# A nanobody against an exposed helix of glutaredoxin

The site on this glutaredoxin, from a Candidatus Helarchaeota archaeon, posed a problem of mixed chemistry. Isoleucine, tryptophan and valine lay beside arginine and lysine on one helical stretch, so a binder had to cover greasy side chains while accommodating their charged neighbours.

Target sequence: MEPKTVSGNIQKHDVMLYTISTCIWCVRLKNKLKNRDIQYKYIDIDLIPHKEKERIKRQLREVKSRLAFPMMFVDDSFIPNMETDQKIEELVRDGNDV

Starting nanobody: QVQLVESGGGLVQAGGSLRLSCAASGYVSSIDLMGWYRQAPGKERELVAGIDLNDGSTYYADSVKGRFTISRDNAKNTVYLQMNSLKPEDTAVYYCAASSPADPGLYYWGQGTQVTVSS

Predicted complex (target, then binder):
Amino acid sequence: MEPKTVSGNIQKHDVMLYTISTCIWCVRLKNKLKNRDIQYKYIDIDLIPHKEKERIKRQLREVKSRLAFPMMFVDDSFIPNMETDQKIEELVRDGNDV
Amino acid sequence: QVQLVESGGGLVQAGGSLRLSCAASGYVSSIDLMGWYRQAPGKERELVAGIDLNDGSTYYADSVKGRFTISRDNAKNTVYLQMNSLKPEDTAVYYCAASSPADPGLYYWGQGTQVTVSS
């Protein structure tokens, strides 16, 4: 399944989310990225076929054994949930450096 | 432990308004997000609105934007959902939810309050 892309002018880093469409923390993270004009990709794992959902979950368990969503990756590096707000500020600062 | 108690549900005509309340008690300092979910018969529970208790940011489902407003009291232990311009499709049991960023998969839930919008 190809991730959906939300366009934004800040594009220096690859931002990838794995989310649940009805999860309040997932909606919050998506809104913060969009409001800061950061391009990101996402997969709502609750909206994809069961086989693909289970395949993605197996891949994510290589990173973190207990899965809790959202899961945010920047340039393939996992960002712990308590650090996502700080990472967004870093992405904005880095995206403005020319 | 956090306990959530909803109130304010009822029967209302389409175009009308209702205000839901959710009072949190217990270890309320352990929660950072509160919100409202709803579940109509035969449908999955969906997020309606949320509020970040630390910075005041609010979030809305597209289906309710411009009609519903989430807010909180000064003590940050009660949140409200003002529902205006109600439609029959807003009919559902409305649940208050609370969560922490330390465990975003863990939610505290209220018992729910019925909202019925007649055409």
């Amino acid at each position: 399944m190809e991730p959906k892309t939300v366009s934004g002018n800040i594009q220096k880093h690859d931002v990838m989310l794995y989310t649940i469409s009805t999860c309040i923390w997932c909606v919050r993270l998506k809104n913060k990225l969009k409001n800061r004009d950061i391009q990101y990709k996402y997969i709502d794992i609750d909206l994809i076929p069961h086989k693909e959902k289970e395949r993605i979950k197996r891949q994510l368990r290589e990173v973190k054994s207990r899965l809790a969503f959202p899961m945010m990756f920047v340039d393939d590096s996992f960002i712990p949930n308590m650090e996502t707000d700080q990472k967004i500020e870093e992405l904005v600062r880095d995206g403005n450096d020319v | 432990q956090v306990q959530l108690v909803e109130s304010g549900g009822g029967l209302v005509q389409a175009g009308g308004s209702l205000r839901l309340s959710c009072a949190a008690s217990g270890y309320v300092s352990s929660i950072d997000l509160m919100g409202w979910y709803r579940q109509a018969p035969g449908k999955e529970r969906e997020l309606v609105a949320g509020i970040d208790l630390n910075d005041g940011s609010t979030y809305y489902a597209d289906s309710v934007k411009g009609r519903f407003t989430i807010s909180r009291d000064n003590a940050k232990n009660t949140v409200y959902l003002q529902m205006n311009s109600l439609k029959p499709e807003d009919t559902a049991v409305y649940y208050c939810a609370a969560s922490s960023p330390a465990d975003p998969g863990l939610y505290y839930w209220g018992q729910g309050t019925q909202v019925t919008v007649s055409s």

Residues are numbered sequentially along each chain, with no antibody numbering scheme. All structures and outcomes here were computed, and none was measured.

In the starting model, all three binding loops (CDR1, CDR2 and CDR3) and part of the framework met the target around its I24, W25, V27 and R28. Each variant was made from the current lead, the best design up to that point, and compared with it.

## The loops around target I24 and W25

With L to A at position 33, in CDR1, the binder was expected to bind less tightly. The leucine had rested against target I24, W25 and R28, and the alanine variant could not be placed reliably on the target. A methyl group was probably too short to bridge those residues.

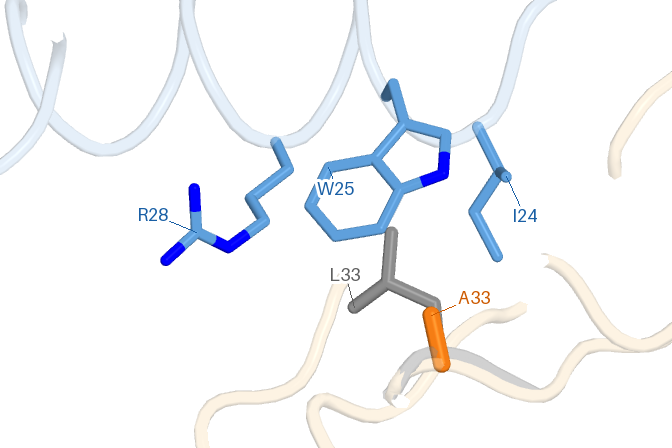
L to A at position 33, overlaid on the earlier pose near target I24, W25 and R28, with the old side chain gray, the new one orange and target residues blue. Throughout, dashed lines are the polar contacts of just the one model drawn; some don't hold up in repeat predictions, and the text doesn't count them.

Binding-wise, the variant with Y to A at position 107, in CDR3, was predicted to be impaired. The tyrosine had both covered target I24 and hydrogen-bonded to its backbone. Alanine could supply neither ring nor hydroxyl, and the binding mode became uncertain.

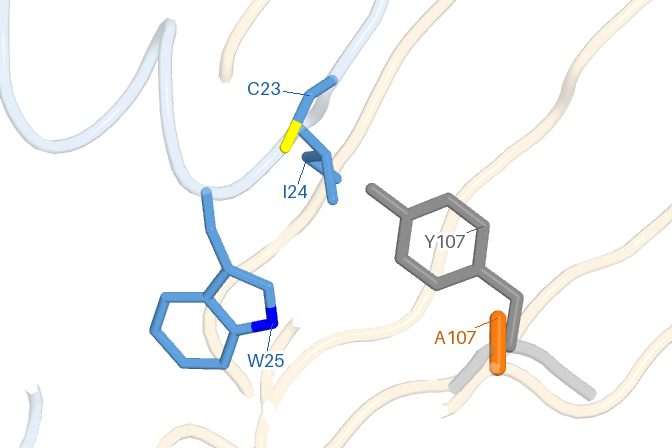
Y to A at position 107, near target C23, I24 and W25.

With P to S at position 101, in CDR3, the binder gripped the target better in the model, and this variant became the current lead. Both residues lay against target W25, so the contacts did not explain the gain. Removing the proline ring may have let the loop settle more comfortably.

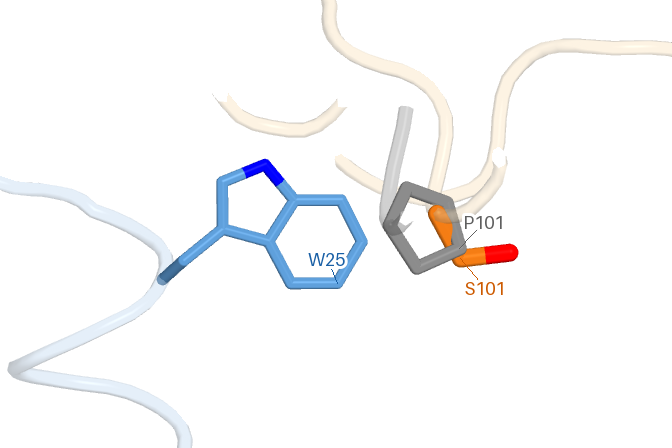
P to S at position 101, beside target W25.

I'd call G to L at position 35, in CDR1, together with S to T at position 100, in CDR3, a heavy loser for predicted binding. The original residues had only grazed target I24 and W25, respectively, and the variant had no dependable docked position. Either larger side chain might have crowded the interface.

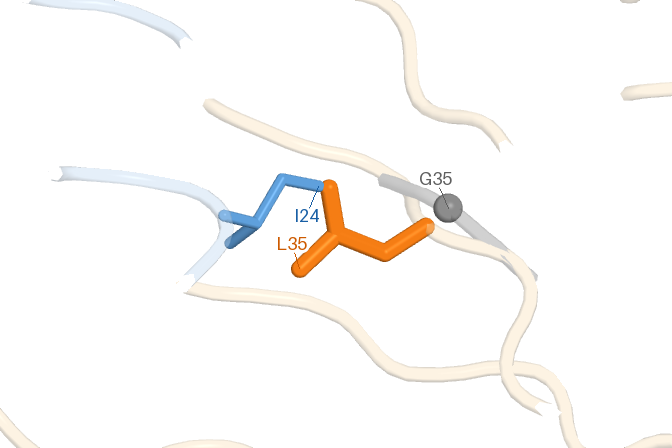
G to L at position 35, overlaid on the earlier pose near target I24.

With L to Y at position 33 and S to L at position 99, the binder was expected to bind far less tightly. Its S99, in CDR3, had touched target W25 and hydrogen-bonded to it, a bond that a leucine side chain could not make. Tyrosine meanwhile put a broad ring where L33 had fitted. No clear complex emerged, and the two effects could not be separated.

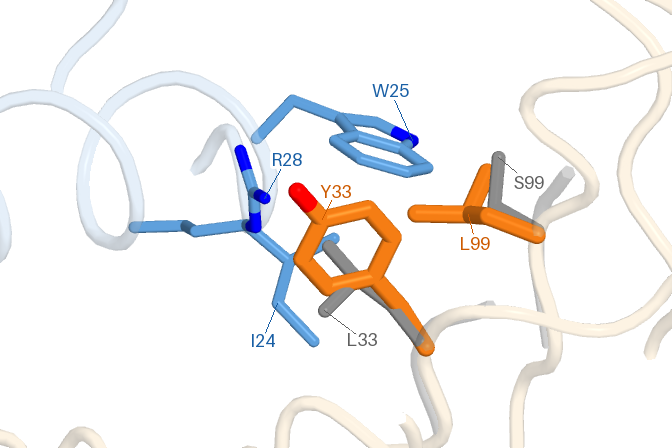
L to Y at position 33 and S to L at position 99, overlaid on the earlier pose near target I24, W25 and R28.

Binding-wise, the variant with L to M at position 33 and S to N at position 99 was severely impaired in the prediction. Methionine remained hydrophobic and asparagine polar, yet the model found no convincing arrangement. Shape apparently mattered as well as chemical class at one or both positions.

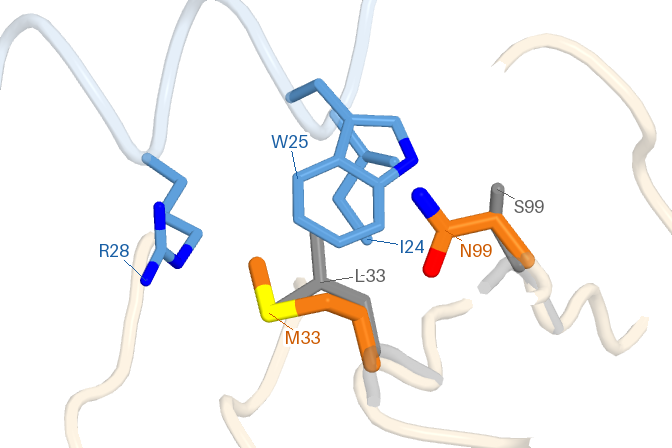
L to M at position 33 and S to N at position 99, overlaid on the earlier pose near target I24, W25 and R28.

With M to F at position 34 and G to N at position 35, both in CDR1, the modelled binder gripped the target much worse. Both original residues had merely brushed target I24, and the variant's placement was unresolved. Position 34 usually faces the nanobody core, so the cause could have been disturbed folding as well as crowding at 35.

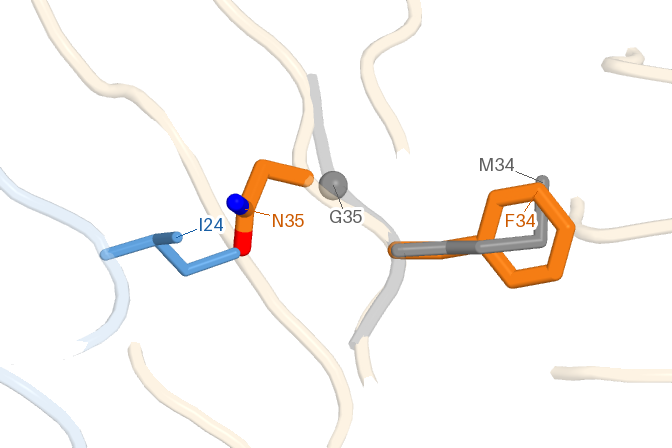
M to F at position 34 and G to N at position 35, overlaid on the earlier pose near target I24.

## Along the helix from target I24 to N31

I'd call Y to M at position 59, in CDR2, neutral for predicted binding, and it was not kept. Tyrosine had lain across target V27, R28 and N31, whereas methionine met I24, V27 and R28. A flexible hydrophobic chain seemed to cover this surface about as well as a ring.

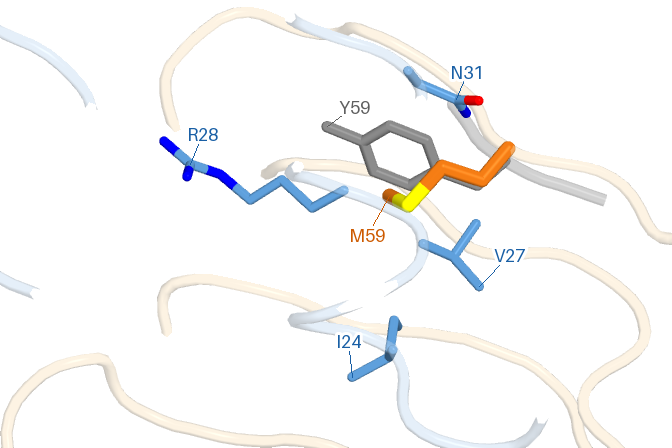
Y to M at position 59, near target I24, V27, R28 and N31.

With L to S at position 33, the binder was expected to bind much more weakly. The leucine's contacts with target I24, W25 and R28 gave way to an ill-defined complex. Serine fared worse than alanine had, plausibly because it was polar as well as short.

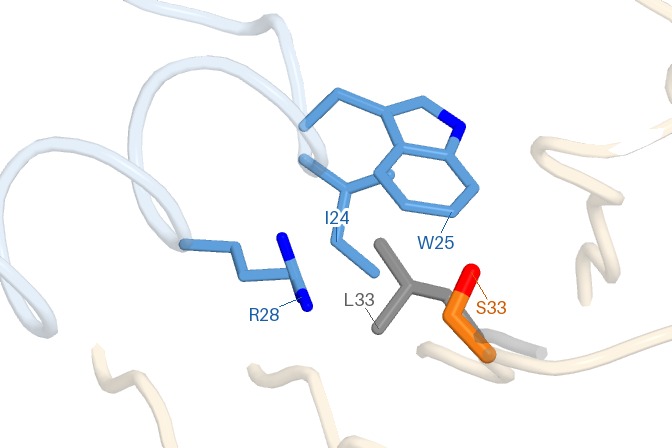
L to S at position 33, overlaid on the earlier pose near target I24, W25 and R28.

## Target W25, R28 and their surroundings

Binding-wise, the variant with S to K at position 99 was predicted to be badly impaired. A long, charged chain replaced the small hydrogen-bonding partner of target W25, and no trustworthy pose remained. The space beside the indole ring was probably too confined for it.

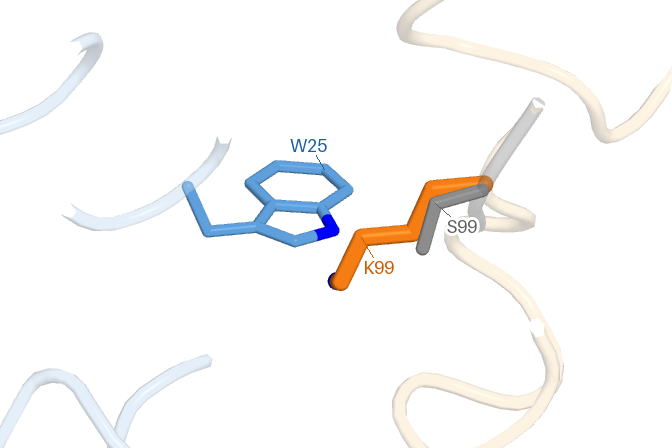
S to K at position 99, overlaid on the earlier pose near target W25.

With P to I at position 104, in CDR3, the binder gripped the target far better in the model, and the variant became the current lead. In the preceding lead, proline had touched only target W25, while isoleucine also reached A68 and N81. Its branched hydrocarbon probably filled the space between the tryptophan and these neighbours.

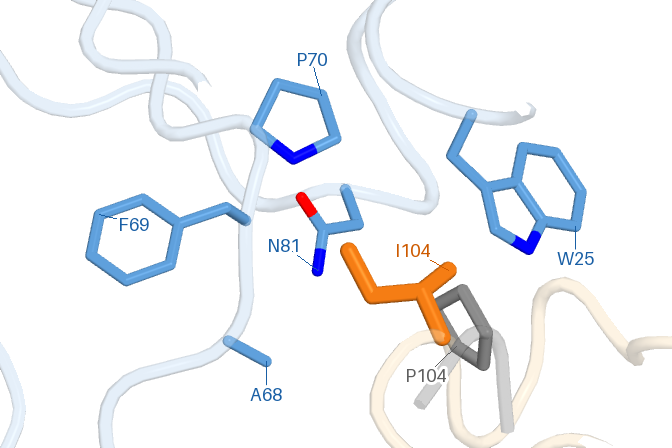
P to I at position 104, near target W25, A68, F69, P70 and N81.

I'd call D to Y at position 52, in CDR2, a major loser for computed binding. The aspartate had formed a salt bridge with target R28, and without it the binder had no well-defined seat. Lost charge pairing and added bulk could both have contributed.

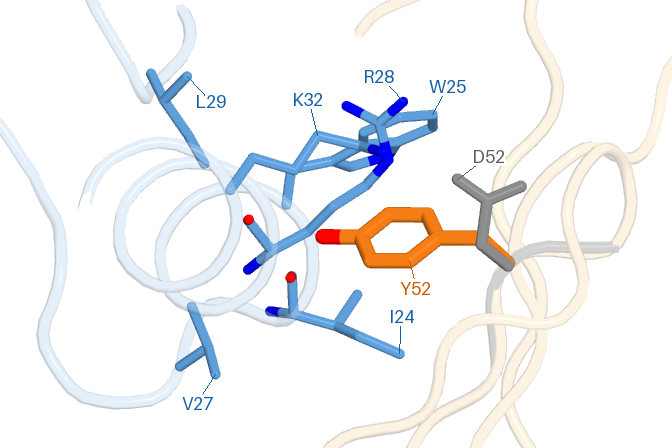
D to Y at position 52, overlaid on the earlier pose near target I24, W25, V27, R28, L29 and K32.

With Y to L at position 59 and I to F at position 104, the binder was expected to bind less tightly. Leucine traded target N31 for I24, as methionine had. Phenylalanine kept target W25 and N81 but exchanged A68 for F69 and P70. Reaching more residues did not ensure a better fit, although neither mutation could be blamed alone.

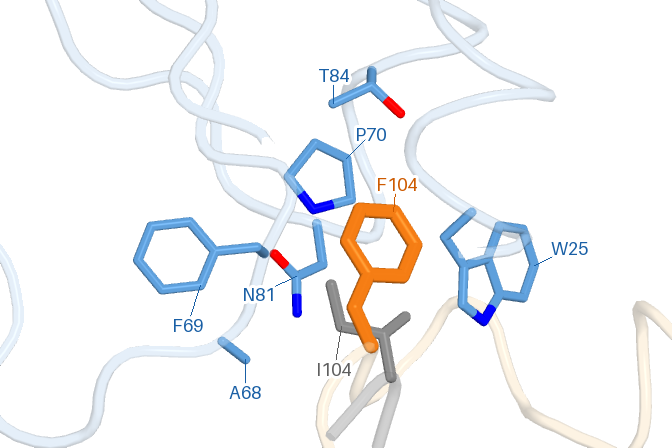
I to F at position 104, near target W25, A68, F69, P70, N81 and T84.

Binding-wise, the variant with Y to M at position 59 and S to R at position 101 was predicted to be improved, and both mutations entered the current lead. Methionine kept target V27 and R28 but lost N31. Arginine retained the contact with target W25, reached M82 and formed a salt bridge with D85, despite approaching the like-charged R28. Since the methionine alone had been neutral in an earlier lead, arginine was the likelier source of the gain.

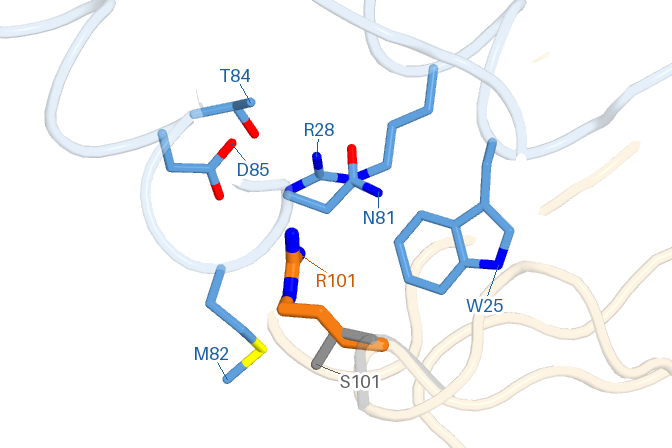
S to R at position 101, near target W25, R28, N81, M82, T84 and D85.

## CDR2 and the edge of CDR1

With G to V at position 50, in CDR2, the modelled binder gripped the target better, giving a new current lead. Glycine had scarcely reached target I24, whereas valine sat against it, presumably filling a gap. The binder's framework Y37 exchanged its hydrogen bond to the I24 backbone for close packing with that residue. Its Y107 regained a hydrogen bond to that backbone, and its M59 picked up target N31.

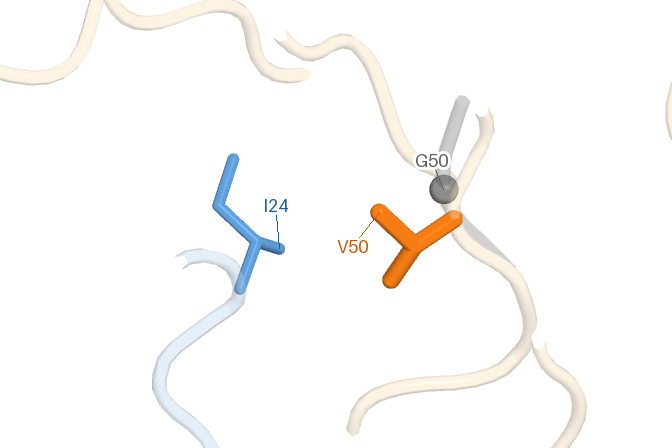
G to V at position 50, beside target I24.

I'd call S to D at position 29, in CDR1, combined with M to Y at position 59, neutral for predicted binding, so the current lead stood. Neither residue at 29 made lasting contact with the target. The restored tyrosine touched only target V27, where methionine had also met R28 and N31, again suggesting some latitude at 59.

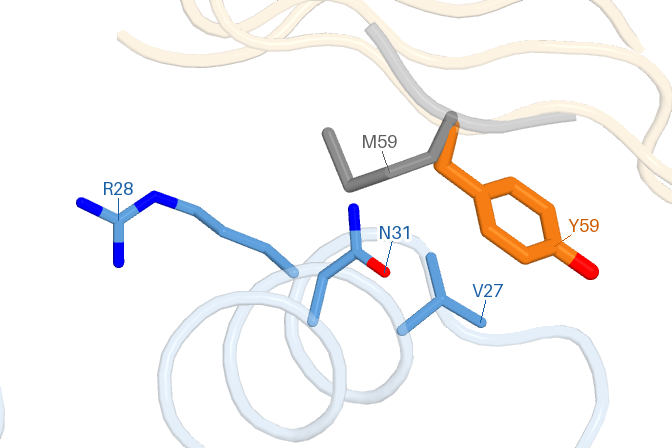
M to Y at position 59, near target V27, R28 and N31.

With V to T at position 28, in CDR1, the binder was expected to bind about as tightly, and the mutation was not retained. Neither side chain engaged the target consistently, so replacing a methyl with a hydroxyl probably had little to affect.

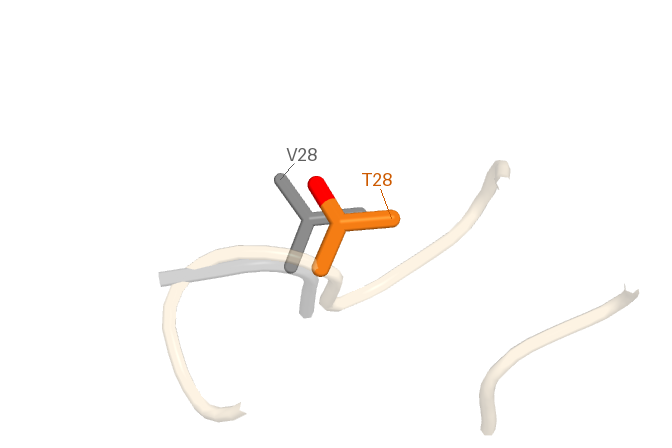
V to T at position 28, with no target residue close enough to be drawn.

## CDR3 opposite target W25

Binding-wise, the variant with S to G at position 99 was greatly impaired in the prediction. Glycine removed the side chain that had met and hydrogen-bonded to target W25, and the complex could not be modelled with confidence. Excess bulk therefore could not account for every loss here; the hydroxyl, or the serine's restraint on the loop, apparently mattered too.

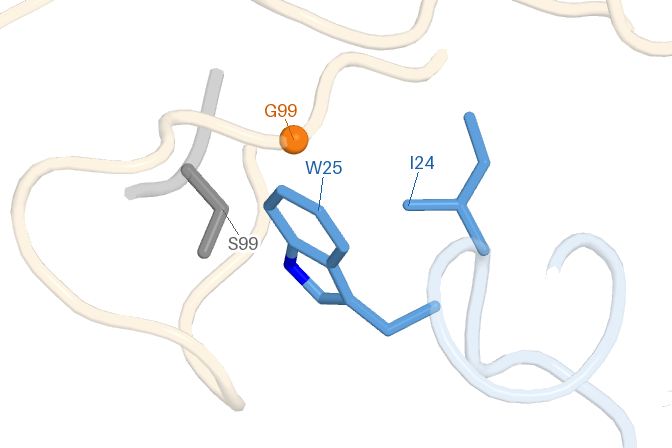
S to G at position 99, overlaid on the earlier pose near target I24 and W25.

With S to V at position 99 and D to W at position 103, in CDR3, the binder gripped the target worse in the model. Valine touched target I24 and W25 but lost the hydrogen bond, while neither residue at 103 made a persistent contact. The binder's Y37 also lost its packing with target I24, and its R101 lost the M82 contact and a backbone hydrogen bond to N81. The result was consistent with a need for serine at 99, though it did not isolate that mutation.

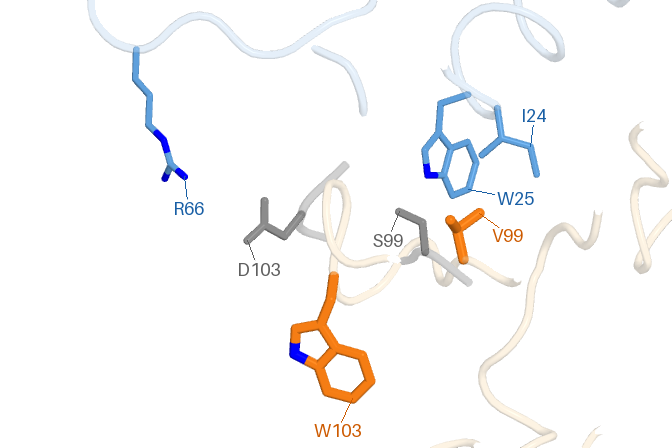
S to V at position 99 and D to W at position 103, near target I24, W25 and R66.

## The assembled interface

The best design overall was the lead obtained with G to V at position 50. It also carried M59, R101 and I104, and its predicted binding was far better than that of the starting nanobody, with a confidently modelled interface.

Final nanobody: QVQLVESGGGLVQAGGSLRLSCAASGYVSSIDLMGWYRQAPGKERELVAVIDLNDGSTMYADSVKGRFTISRDNAKNTVYLQMNSLKPEDTAVYYCAASSRADIGLYYWGQGTQVTVSS

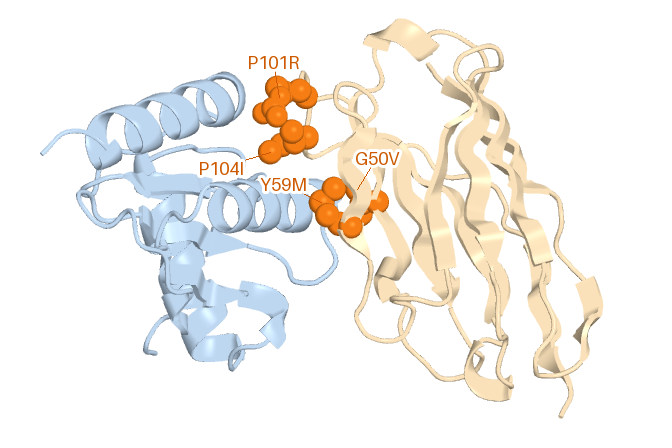
The whole final complex, with the target pale blue, the binder pale orange and the side chains that differ from the start as orange spheres.

The predictions favored a close hydrophobic enclosure of target I24 and W25. On the binder, this meant leucine at 33, valine at 50 and isoleucine at 104, with tyrosine at 107 supplying both a ring and a hydrogen bond. Framework Y37 and L47 added to the enclosure but were never varied.

The favored polar partners were a small hydroxyl at binder position 99 for target W25, aspartate at 52 for target R28 and, probably, arginine at 101 for target D85. Position 59 accepted methionine or tyrosine, and the mutations tried at 28 and 29 seemed to matter little.

The models argued against shortening the binder's L33 or Y107, replacing its S99, or trading D52 for a bulky neutral residue. Larger residues at 34, 35 or 100, and aromatic ones at 33, 103 or 104, also warranted caution, although these were tried only in paired mutations.